User: The target is a restriction endonuclease from Chitinophagaceae.

Target sequence: MAVSDKIQLKHPAGKNAPKISVKTYELFKTAITQILTQTPLITYSDLADKVSEYIRDNRSDFFGSVEWFTVTVKQHLESEGIIETIIENGRKMHKLV

Starting nanobody, numbered sequentially along the chain: QVQLQESGGGLVQAGGSLRLSCAASGNIADDYAMGWYRQAPGKEREFVASIFWGGSTDYADSVKGRFTISRDNAKNTVYLQMNSLKPEDTAVYYCAVIEPPGLRSVSSADYWGQGTQVTVSS

Here is the predicted structure of the unmutated complex.
């Protein structure tokens, strides 16, 4: 398997999830992880906004849907036990485990 | 519990335009998308367009460049502007609330509206 190959993502409920490039996966995993280190408990929409800022500041040549890749990689990280979703005051909130 | 109400369908000549609206009631999680699917007579329901709460969009190849999806989060409403309509766009258009990542799959839609008919005459 080539080093630039794809990774098969997982969904926390066992639903179908896509394959994406390892390069894209690592970019979004790094962004999400750094943001959650700085903002330990966050809504999805705020997380996605901060990922968009991160991509703009660090990799202006990224092409694709930041929101779709953010949620898709976040779901994978939940499946791996790295991120958890909790309900706080009726809202989904996201944090590192 | 979410309820979806489509409006704006109708009869239009080829080359014309229509704007569909979908008003949602109830609480939609901010990690979900909303979108439109359509079903022509004798065909399977198919993906048309989707939009995330923050504005990211996706379009089926057959409508890209002609249709524009948008949303007004304050009104909990999603719109589909359909330009340069063709007879093959004739279908019942359904609004949906969609759980990522499979935005294009019918099975990813958690809630459906009742549909609005769009008929494009030659």
């Amino acid at each position: 398997m080539a080093v630039s190959d794809k990774i098969q993502l997982k969904h926390p409920a066992g639903k179908n999830a896509p394959k994406i490039s390892v390069k894209t996966y690592e970019l979004f995993k790094t962004a999400i992880t750094q943001i959650l280190t700085q903002t330990p408990l966050i809504t999805y929409s705020d997380l996605a906004d901060k990922v968009s800022e991160y991509i703009r500041d660090n990799r202006s040549d990224f092409f694709g849907s930041v929101e779709w890749f953010t949620v898709t990689v976040k779901q994978h990280l939940e499946s791996e036990g790295i991120i958890e979703t909790i309900i706080e005051n009726g809202r989904k909130m996201h944090k590192l485990v | 519990q979410v309820q979806l109400q489509e409006s704006g369908g109708g009869l239009v000549q080829a080359g014309g335009s229509l704007r569909l609206s979908c008003a949602a009631s109830g609480n939609i999680a901010d990690d979900y998308a909303m979108g439109w699917y359509r079903q022509a007579p004798g065909k399977e329901r198919e993906f048309v367009a989707s939009i995330f709460w923050g504005g990211s969009t996706d379009y089926a190849d057959s409508v890209k460049g002609r249709f524009t999806i948008s949303r007004d989060n304050a009104k909990n409403t999603v719109y589909l502007q359909m330009n340069s309509l063709k007879p093959e766009d004739t279908a019942v258009y359904y609004c949906a609330v969609i759980e990522p990542p499979g935005l294009r799959s019918v099975s990813s839609a958690d809630y459906w509206g009742q549909g609005t008919q769009v008929t494009v005459s030659s």

All structures and binding effects here come from computation, not experiment. What does D30Y do in the nanobody's CDR1?

Expert: Predicted affinity decreases sharply. Asp30 rests against the target's Tyr44 and Ser45 and hydrogen-bonds to the serine's side chain and backbone. The mutant has no reliable pose, so a poor fit of the rigid ring beside this helix is only an inference.

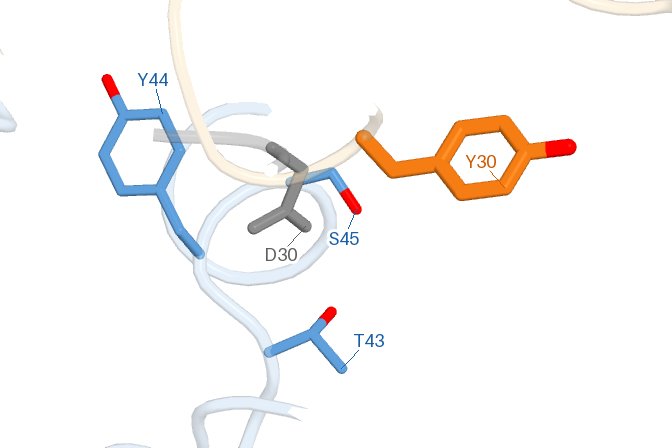
D30Y near target Tyr44 and Ser45, with the old side chain gray, the new one orange and target residues blue. Each close-up shows one of several predicted models, with close polar atoms joined by dashes; some don't hold up in repeat predictions, and the text doesn't count them.

User: What about F52Y in CDR2?

Expert: It is predicted to be damaging. Either ring lies against target Glu67, Trp68 and Val71. Binder Asp31 gains a salt bridge to target Lys74, but binder Leu103 loses contact with Trp68. The added hydroxyl may disturb this largely nonpolar patch.

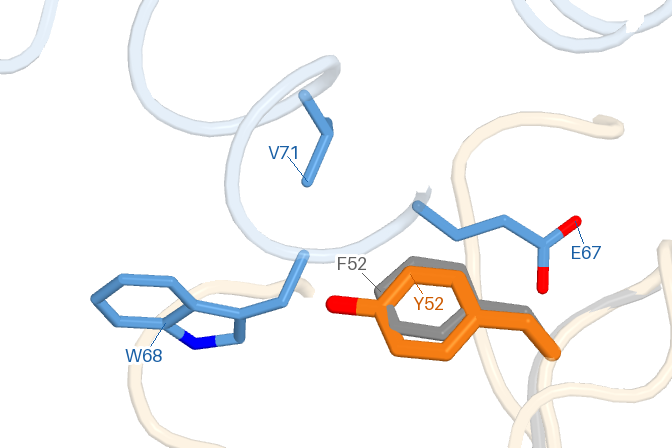
F52Y with target Glu67, Trp68 and Val71.

User: And A29R in CDR1?

Expert: Predicted affinity decreases greatly. Like Ala29, the arginine touches target Lys92, but it brings a positive charge close to the lysine's own, making repulsion the likely cause.

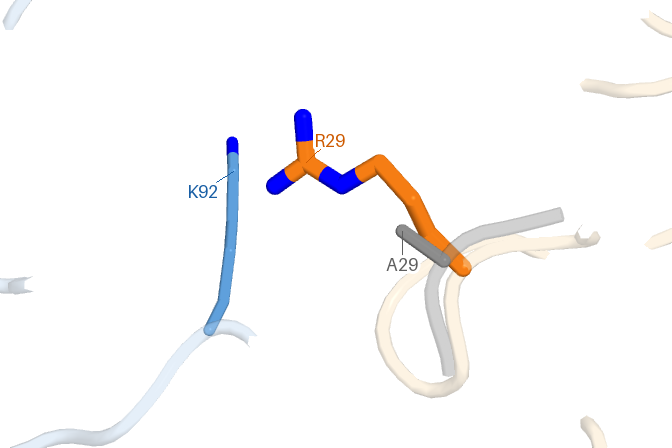
A29R beside target Lys92.

User: How does P101M in CDR3 fare?

Expert: The substitution is predicted to be highly deleterious. Pro101 nestles against target Pro18, Trp68 and Thr72, and its backbone hydrogen-bonds to Trp68. The mutant cannot be placed with confidence; flexible methionine may fail to hold the loop in shape.

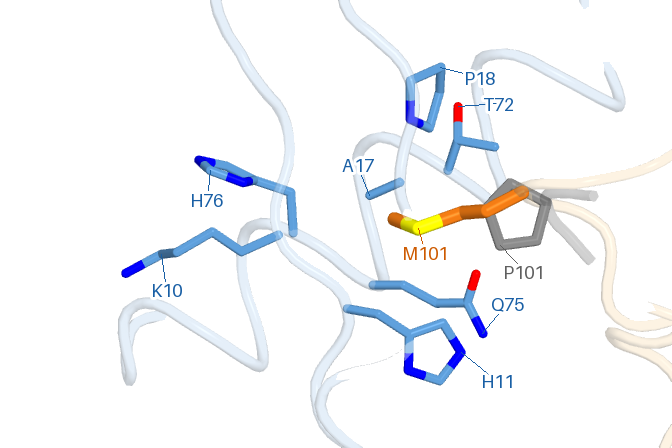
P101M among target Ala17, Pro18 and Thr72.

User: What happens next door with G102R?

Expert: Predicted affinity increases. Gly102 has no stable contact with the target, whereas arginine reaches Asn16 in a target loop, plausibly widening the interface. This mutant becomes the template, the design on which substitutions are made and against which they are judged.

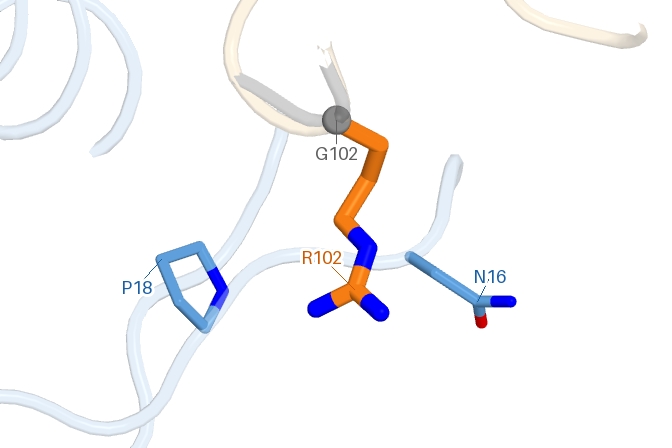
G102R near target Asn16 and Pro18.

User: What does A29Y do?

Expert: It is predicted to be advantageous, and joins G102R in the template. Tyrosine keeps alanine's contact with target Lys92 and adds Ile87, probably because a broad, uncharged ring suits their hydrocarbon surfaces. Binder Asn27 gains a hydrogen bond to the backbone of target Gly90, and binder Asp31 gains contact with target Val71 and a salt bridge to Lys74. Binder Glu99 loses its packing against target Lys15.

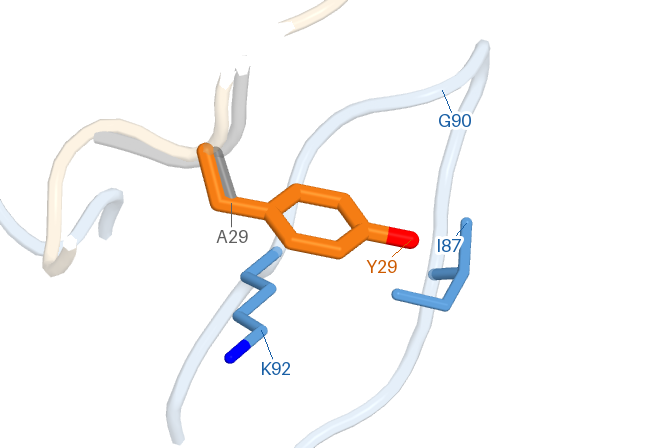
A29Y with target Ile87, Gly90 and Lys92.

User: And E99D in CDR3?

Expert: This one is predicted to be neutral. The shorter acid keeps the hydrogen bond to target His11 and the salt bridge to Lys15, which may be what matters. New contacts, including its hydrogen bond to target Gln75 and a salt bridge from binder Asp110 to Lys15, bring no net benefit, while binder Asp31 leaves target Val71. The template keeps Glu99.

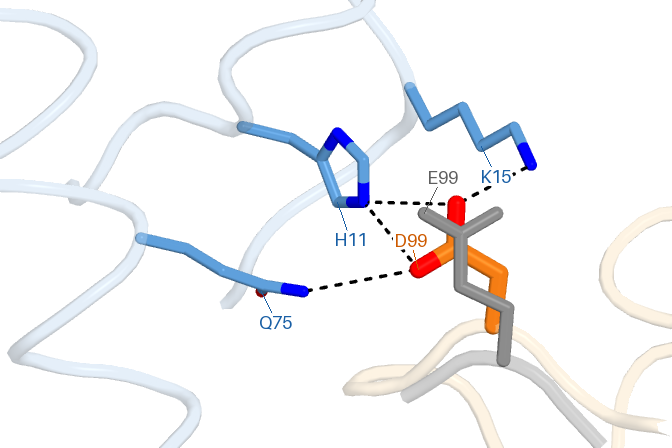
E99D with target His11, Lys15 and Gln75.

User: What is the effect of D30R?

Expert: Predicted affinity increases, and Arg30 enters the template. It still hydrogen-bonds to target Ser45, but gives up aspartate's bond to that residue's backbone and its packing against Tyr44 and Ser45. Binder Asn27 now leans on target Gly90. These contacts do not clearly explain the gain.

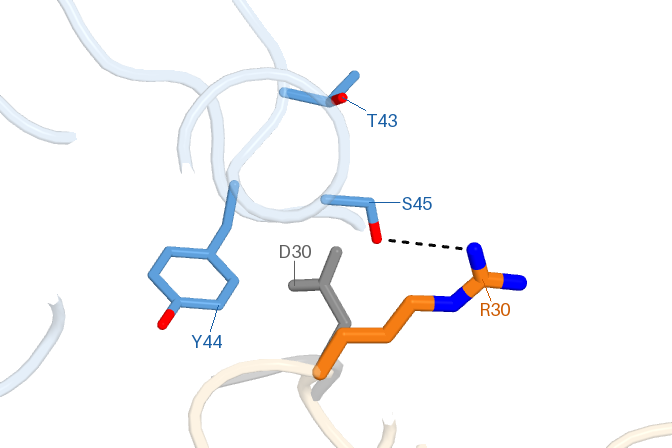
D30R near target Thr43, Tyr44 and Ser45.

User: How about G54Y in CDR2?

Expert: It is predicted to be severely damaging. The backbone of Gly54 hydrogen-bonds to target Glu67, and no dependable complex emerges with tyrosine. The loop may need glycine's small size or backbone freedom to approach that acid.

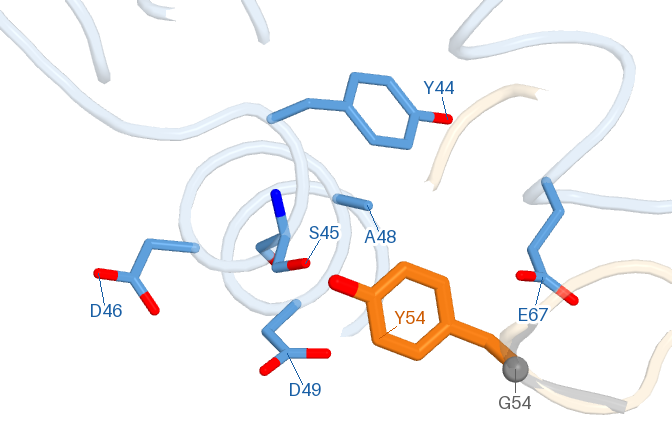
G54Y laid onto the template's pose, near target Tyr44, Asp49 and Glu67.

User: And S56Y in the same loop?

Expert: Predicted affinity decreases. Ser56 sits against target Glu67 and hydrogen-bonds to it through both backbone and side chain. Tyrosine trades all this for contact with target Ser65, apparently a poor exchange.

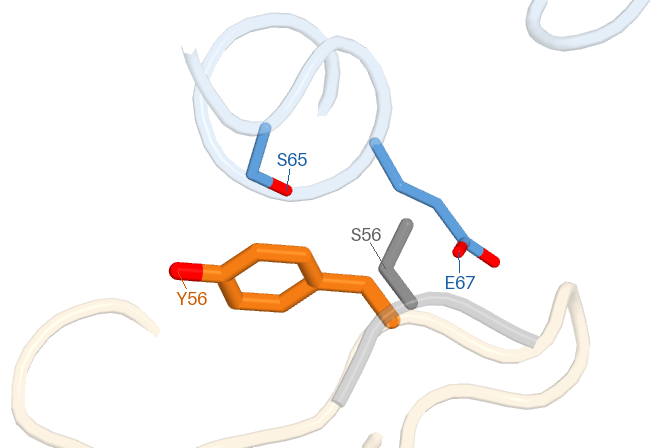
S56Y with target Ser65 and Glu67.

User: What does Y29Q do?

Expert: Predicted affinity decreases steeply. Glutamine loses the ring's contacts with target Ile87 and Lys92 and finds no lasting partner, while binder Asn27 releases target Gly90. Binder Arg30 swaps its hydrogen bond to target Ser45 for packing there and a salt bridge to Asp49. The ring appears to anchor this part of CDR1.

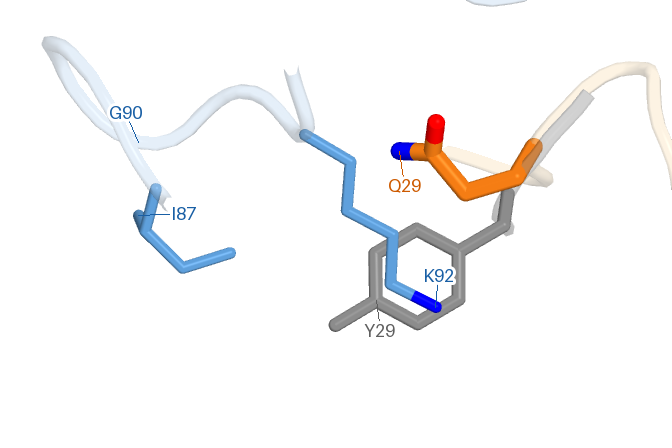
Y29Q near target Ile87, Gly90 and Lys92.

User: How does F52L fare?

Expert: It is predicted to be strongly deleterious, and the mutant's placement is uncertain. Leucine is also hydrophobic, but probably cannot reproduce the flat face that Phe52 presents to target Glu67, Trp68 and Val71.

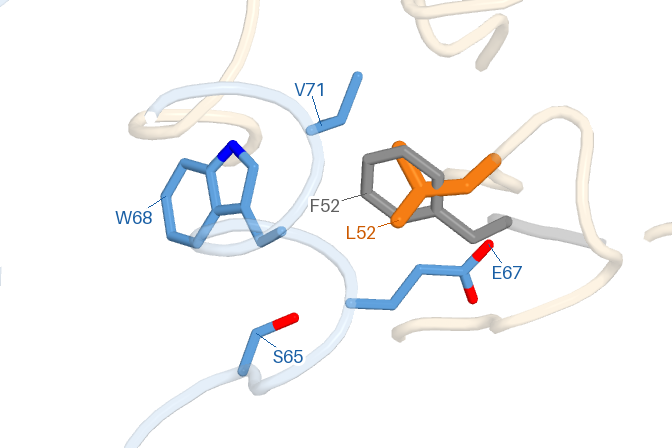
F52L with target Glu67, Trp68 and Val71.

User: What about S56L?

Expert: A large decrease in affinity is predicted. Like tyrosine, leucine touches target Ser65 and forfeits serine's bonds to Glu67. Binder Gly55 also loses its backbone bond to Glu67, and binder Leu103 comes away from target Trp68. This wider disruption may explain the heavier penalty.

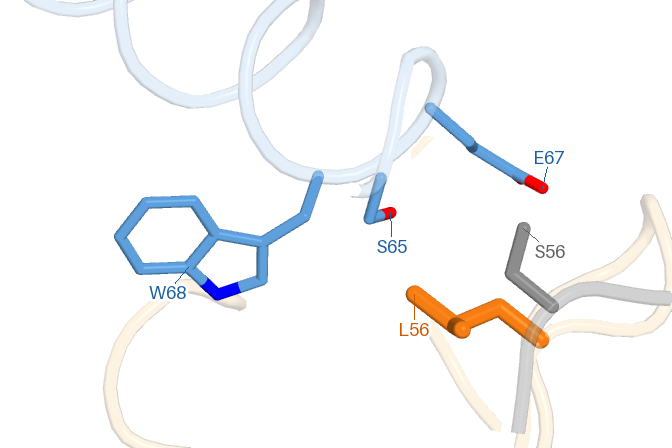
S56L near target Ser65, Glu67 and Trp68.

User: And P100W in CDR3?

Expert: This substitution is predicted to be very damaging. Pro100 lies against target Val71, with its backbone hydrogen-bonded to Gln75. The mutant yields no convincing pose, perhaps because tryptophan is too bulky so close to the helix.

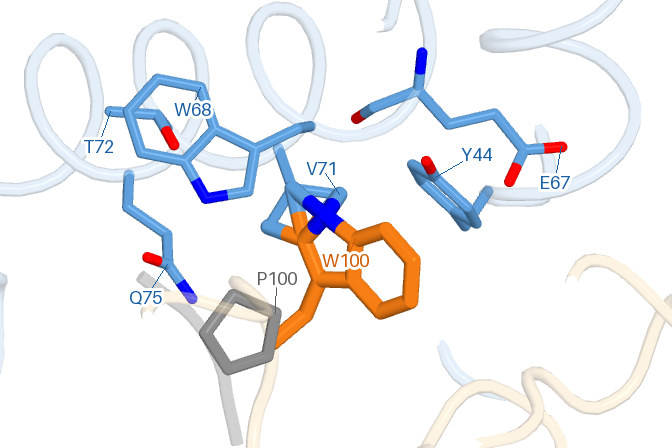
P100W among target Trp68, Val71 and Gln75.

User: What happens with P101K?

Expert: Predicted affinity decreases sharply. In the template, Pro101 fits among target Ala17, Pro18, Trp68 and Thr72. Lysine, like methionine, leaves the binding mode unresolved, suggesting that this spot prefers a compact ring to a long chain, charged or not.

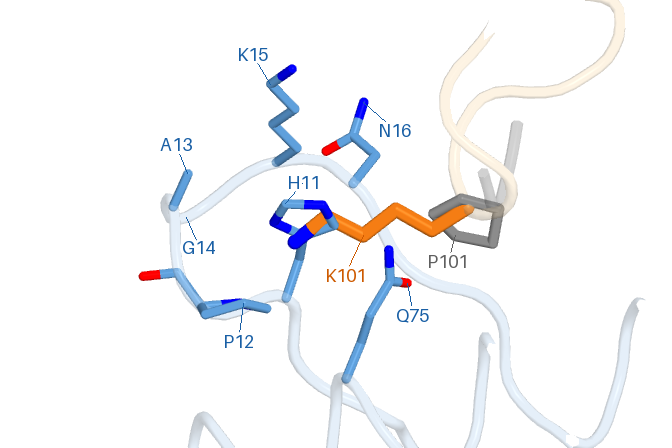
P101K laid onto the template's pose, near target His11, Lys15 and Gln75.

User: How about Y29E?

Expert: It is predicted to be deleterious, though less so than glutamine. Glutamate loses tyrosine's contacts and forms no steady salt bridge with target Lys92. Binder Asn27 again leaves target Gly90, and binder Arg30 trades its hydrogen bond for packing against target Tyr44 and Ser45 and a salt bridge to Asp49. Negative charge near Lys92 may soften the loss of the ring.

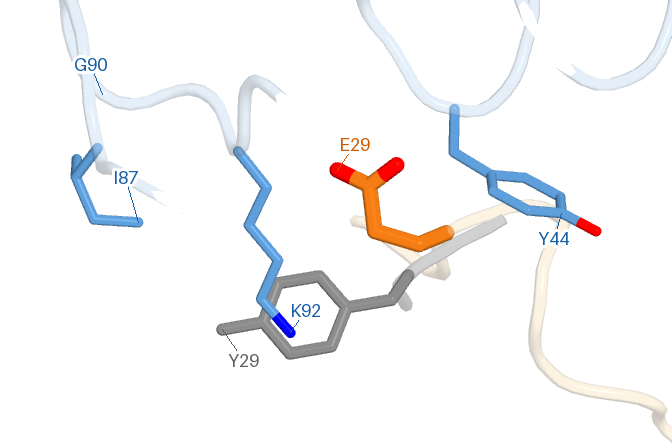
Y29E with target Tyr44, Ile87, Gly90 and Lys92.

User: What does F52P do?

Expert: Predicted affinity decreases greatly, with no trustworthy pose. Proline removes the aromatic surface that meets target Glu67, Trp68 and Val71, and may also distort the CDR2 backbone.

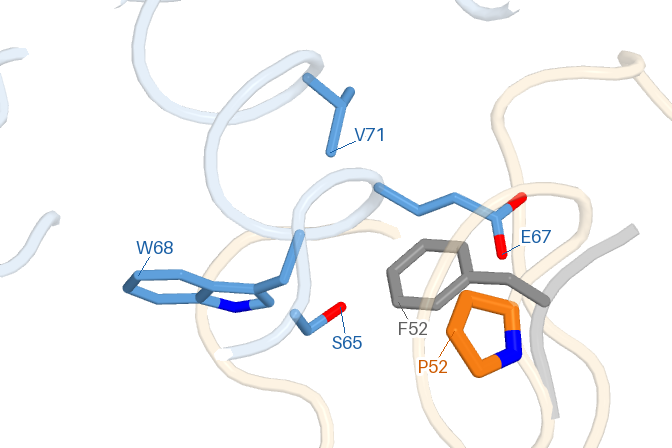
F52P laid onto the template's pose, near target Glu67, Trp68 and Val71.

User: And L103Y in CDR3?

Expert: It is predicted to be highly damaging. Leu103 rests on target Trp68, and the mutant has no well-defined bound arrangement. The longer, hydroxyl-tipped ring may not fit beside the tryptophan.

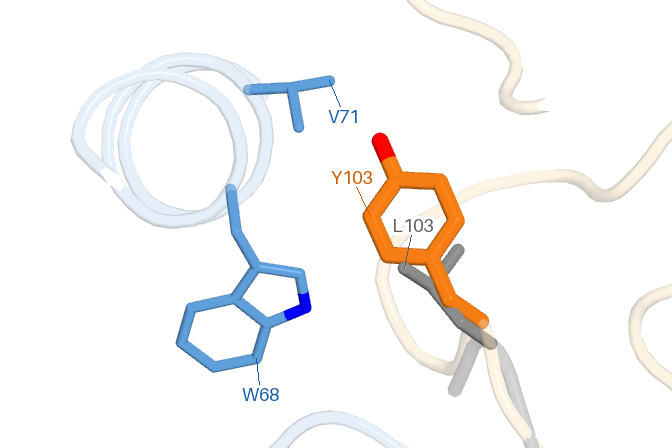
L103Y laid onto the template's pose, beside target Trp68 and Val71.

User: What is the effect of D31S in CDR1?

Expert: Predicted affinity decreases by a wide margin. Serine still touches target Tyr44 and Val71 but loses aspartate's salt bridges to Lys74 and Lys92. Binder Asn27 and Tyr29 also part from target Gly90 and Ile87, respectively, so the charge pairing probably helps position the loop.

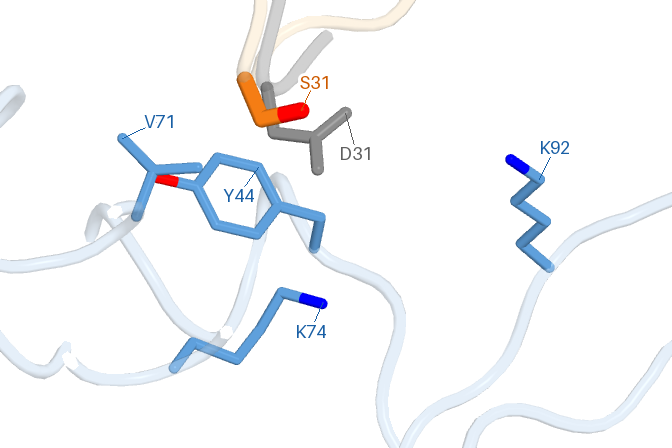
D31S with target Tyr44, Val71, Lys74 and Lys92.

User: Which design comes out best, and what does this target want from a binder?

Expert: The template carrying A29Y, D30R and G102R is best, with far higher predicted affinity than the starting nanobody.

Its sequence: QVQLQESGGGLVQAGGSLRLSCAASGNIYRDYAMGWYRQAPGKEREFVASIFWGGSTDYADSVKGRFTISRDNAKNTVYLQMNSLKPEDTAVYYCAVIEPPRLRSVSSADYWGQGTQVTVSS

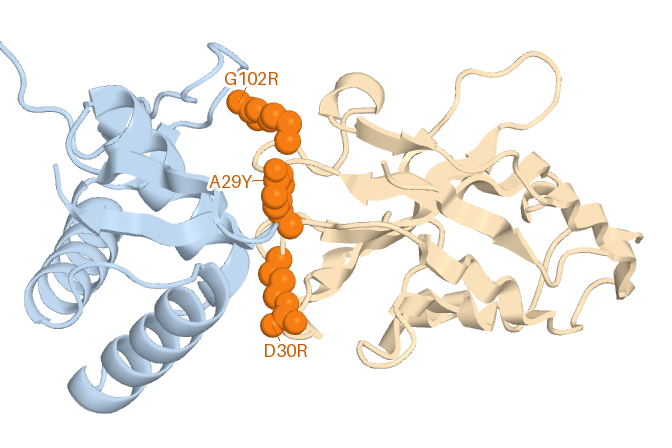
The final complex, with the target pale blue, the binder pale orange and the side chains changed by A29Y, D30R and G102R as orange spheres.

In CDR1, the predictions favor tyrosine at 29 against target Ile87 and Lys92, and an acid at 31 to pair with target Lys74 and Lys92. Arginine is preferred at 30, where it hydrogen-bonds to target Ser45. In CDR2, they favor phenylalanine at 52 against the helix bearing target Trp68 and Val71, with small residues at 54 to 56 offering hydrogen bonds to target Glu67.

In CDR3, they favor prolines at 100 and 101 and leucine at 103 against that same helix. Either acid serves at 99, facing target His11 and Lys15. Arginine at 102 adds reach, touching target Asn16 and Pro18 and hydrogen-bonding to the Ala17 backbone in the final model.

The predictions argue against positive charge or loss of the ring at 29, tyrosine at 30, loss of charge at 31, and even conservative substitutions at 52. They also disfavor larger side chains at 54, 56, 100, 101 and 103, where the existing residues already seem to fit closely.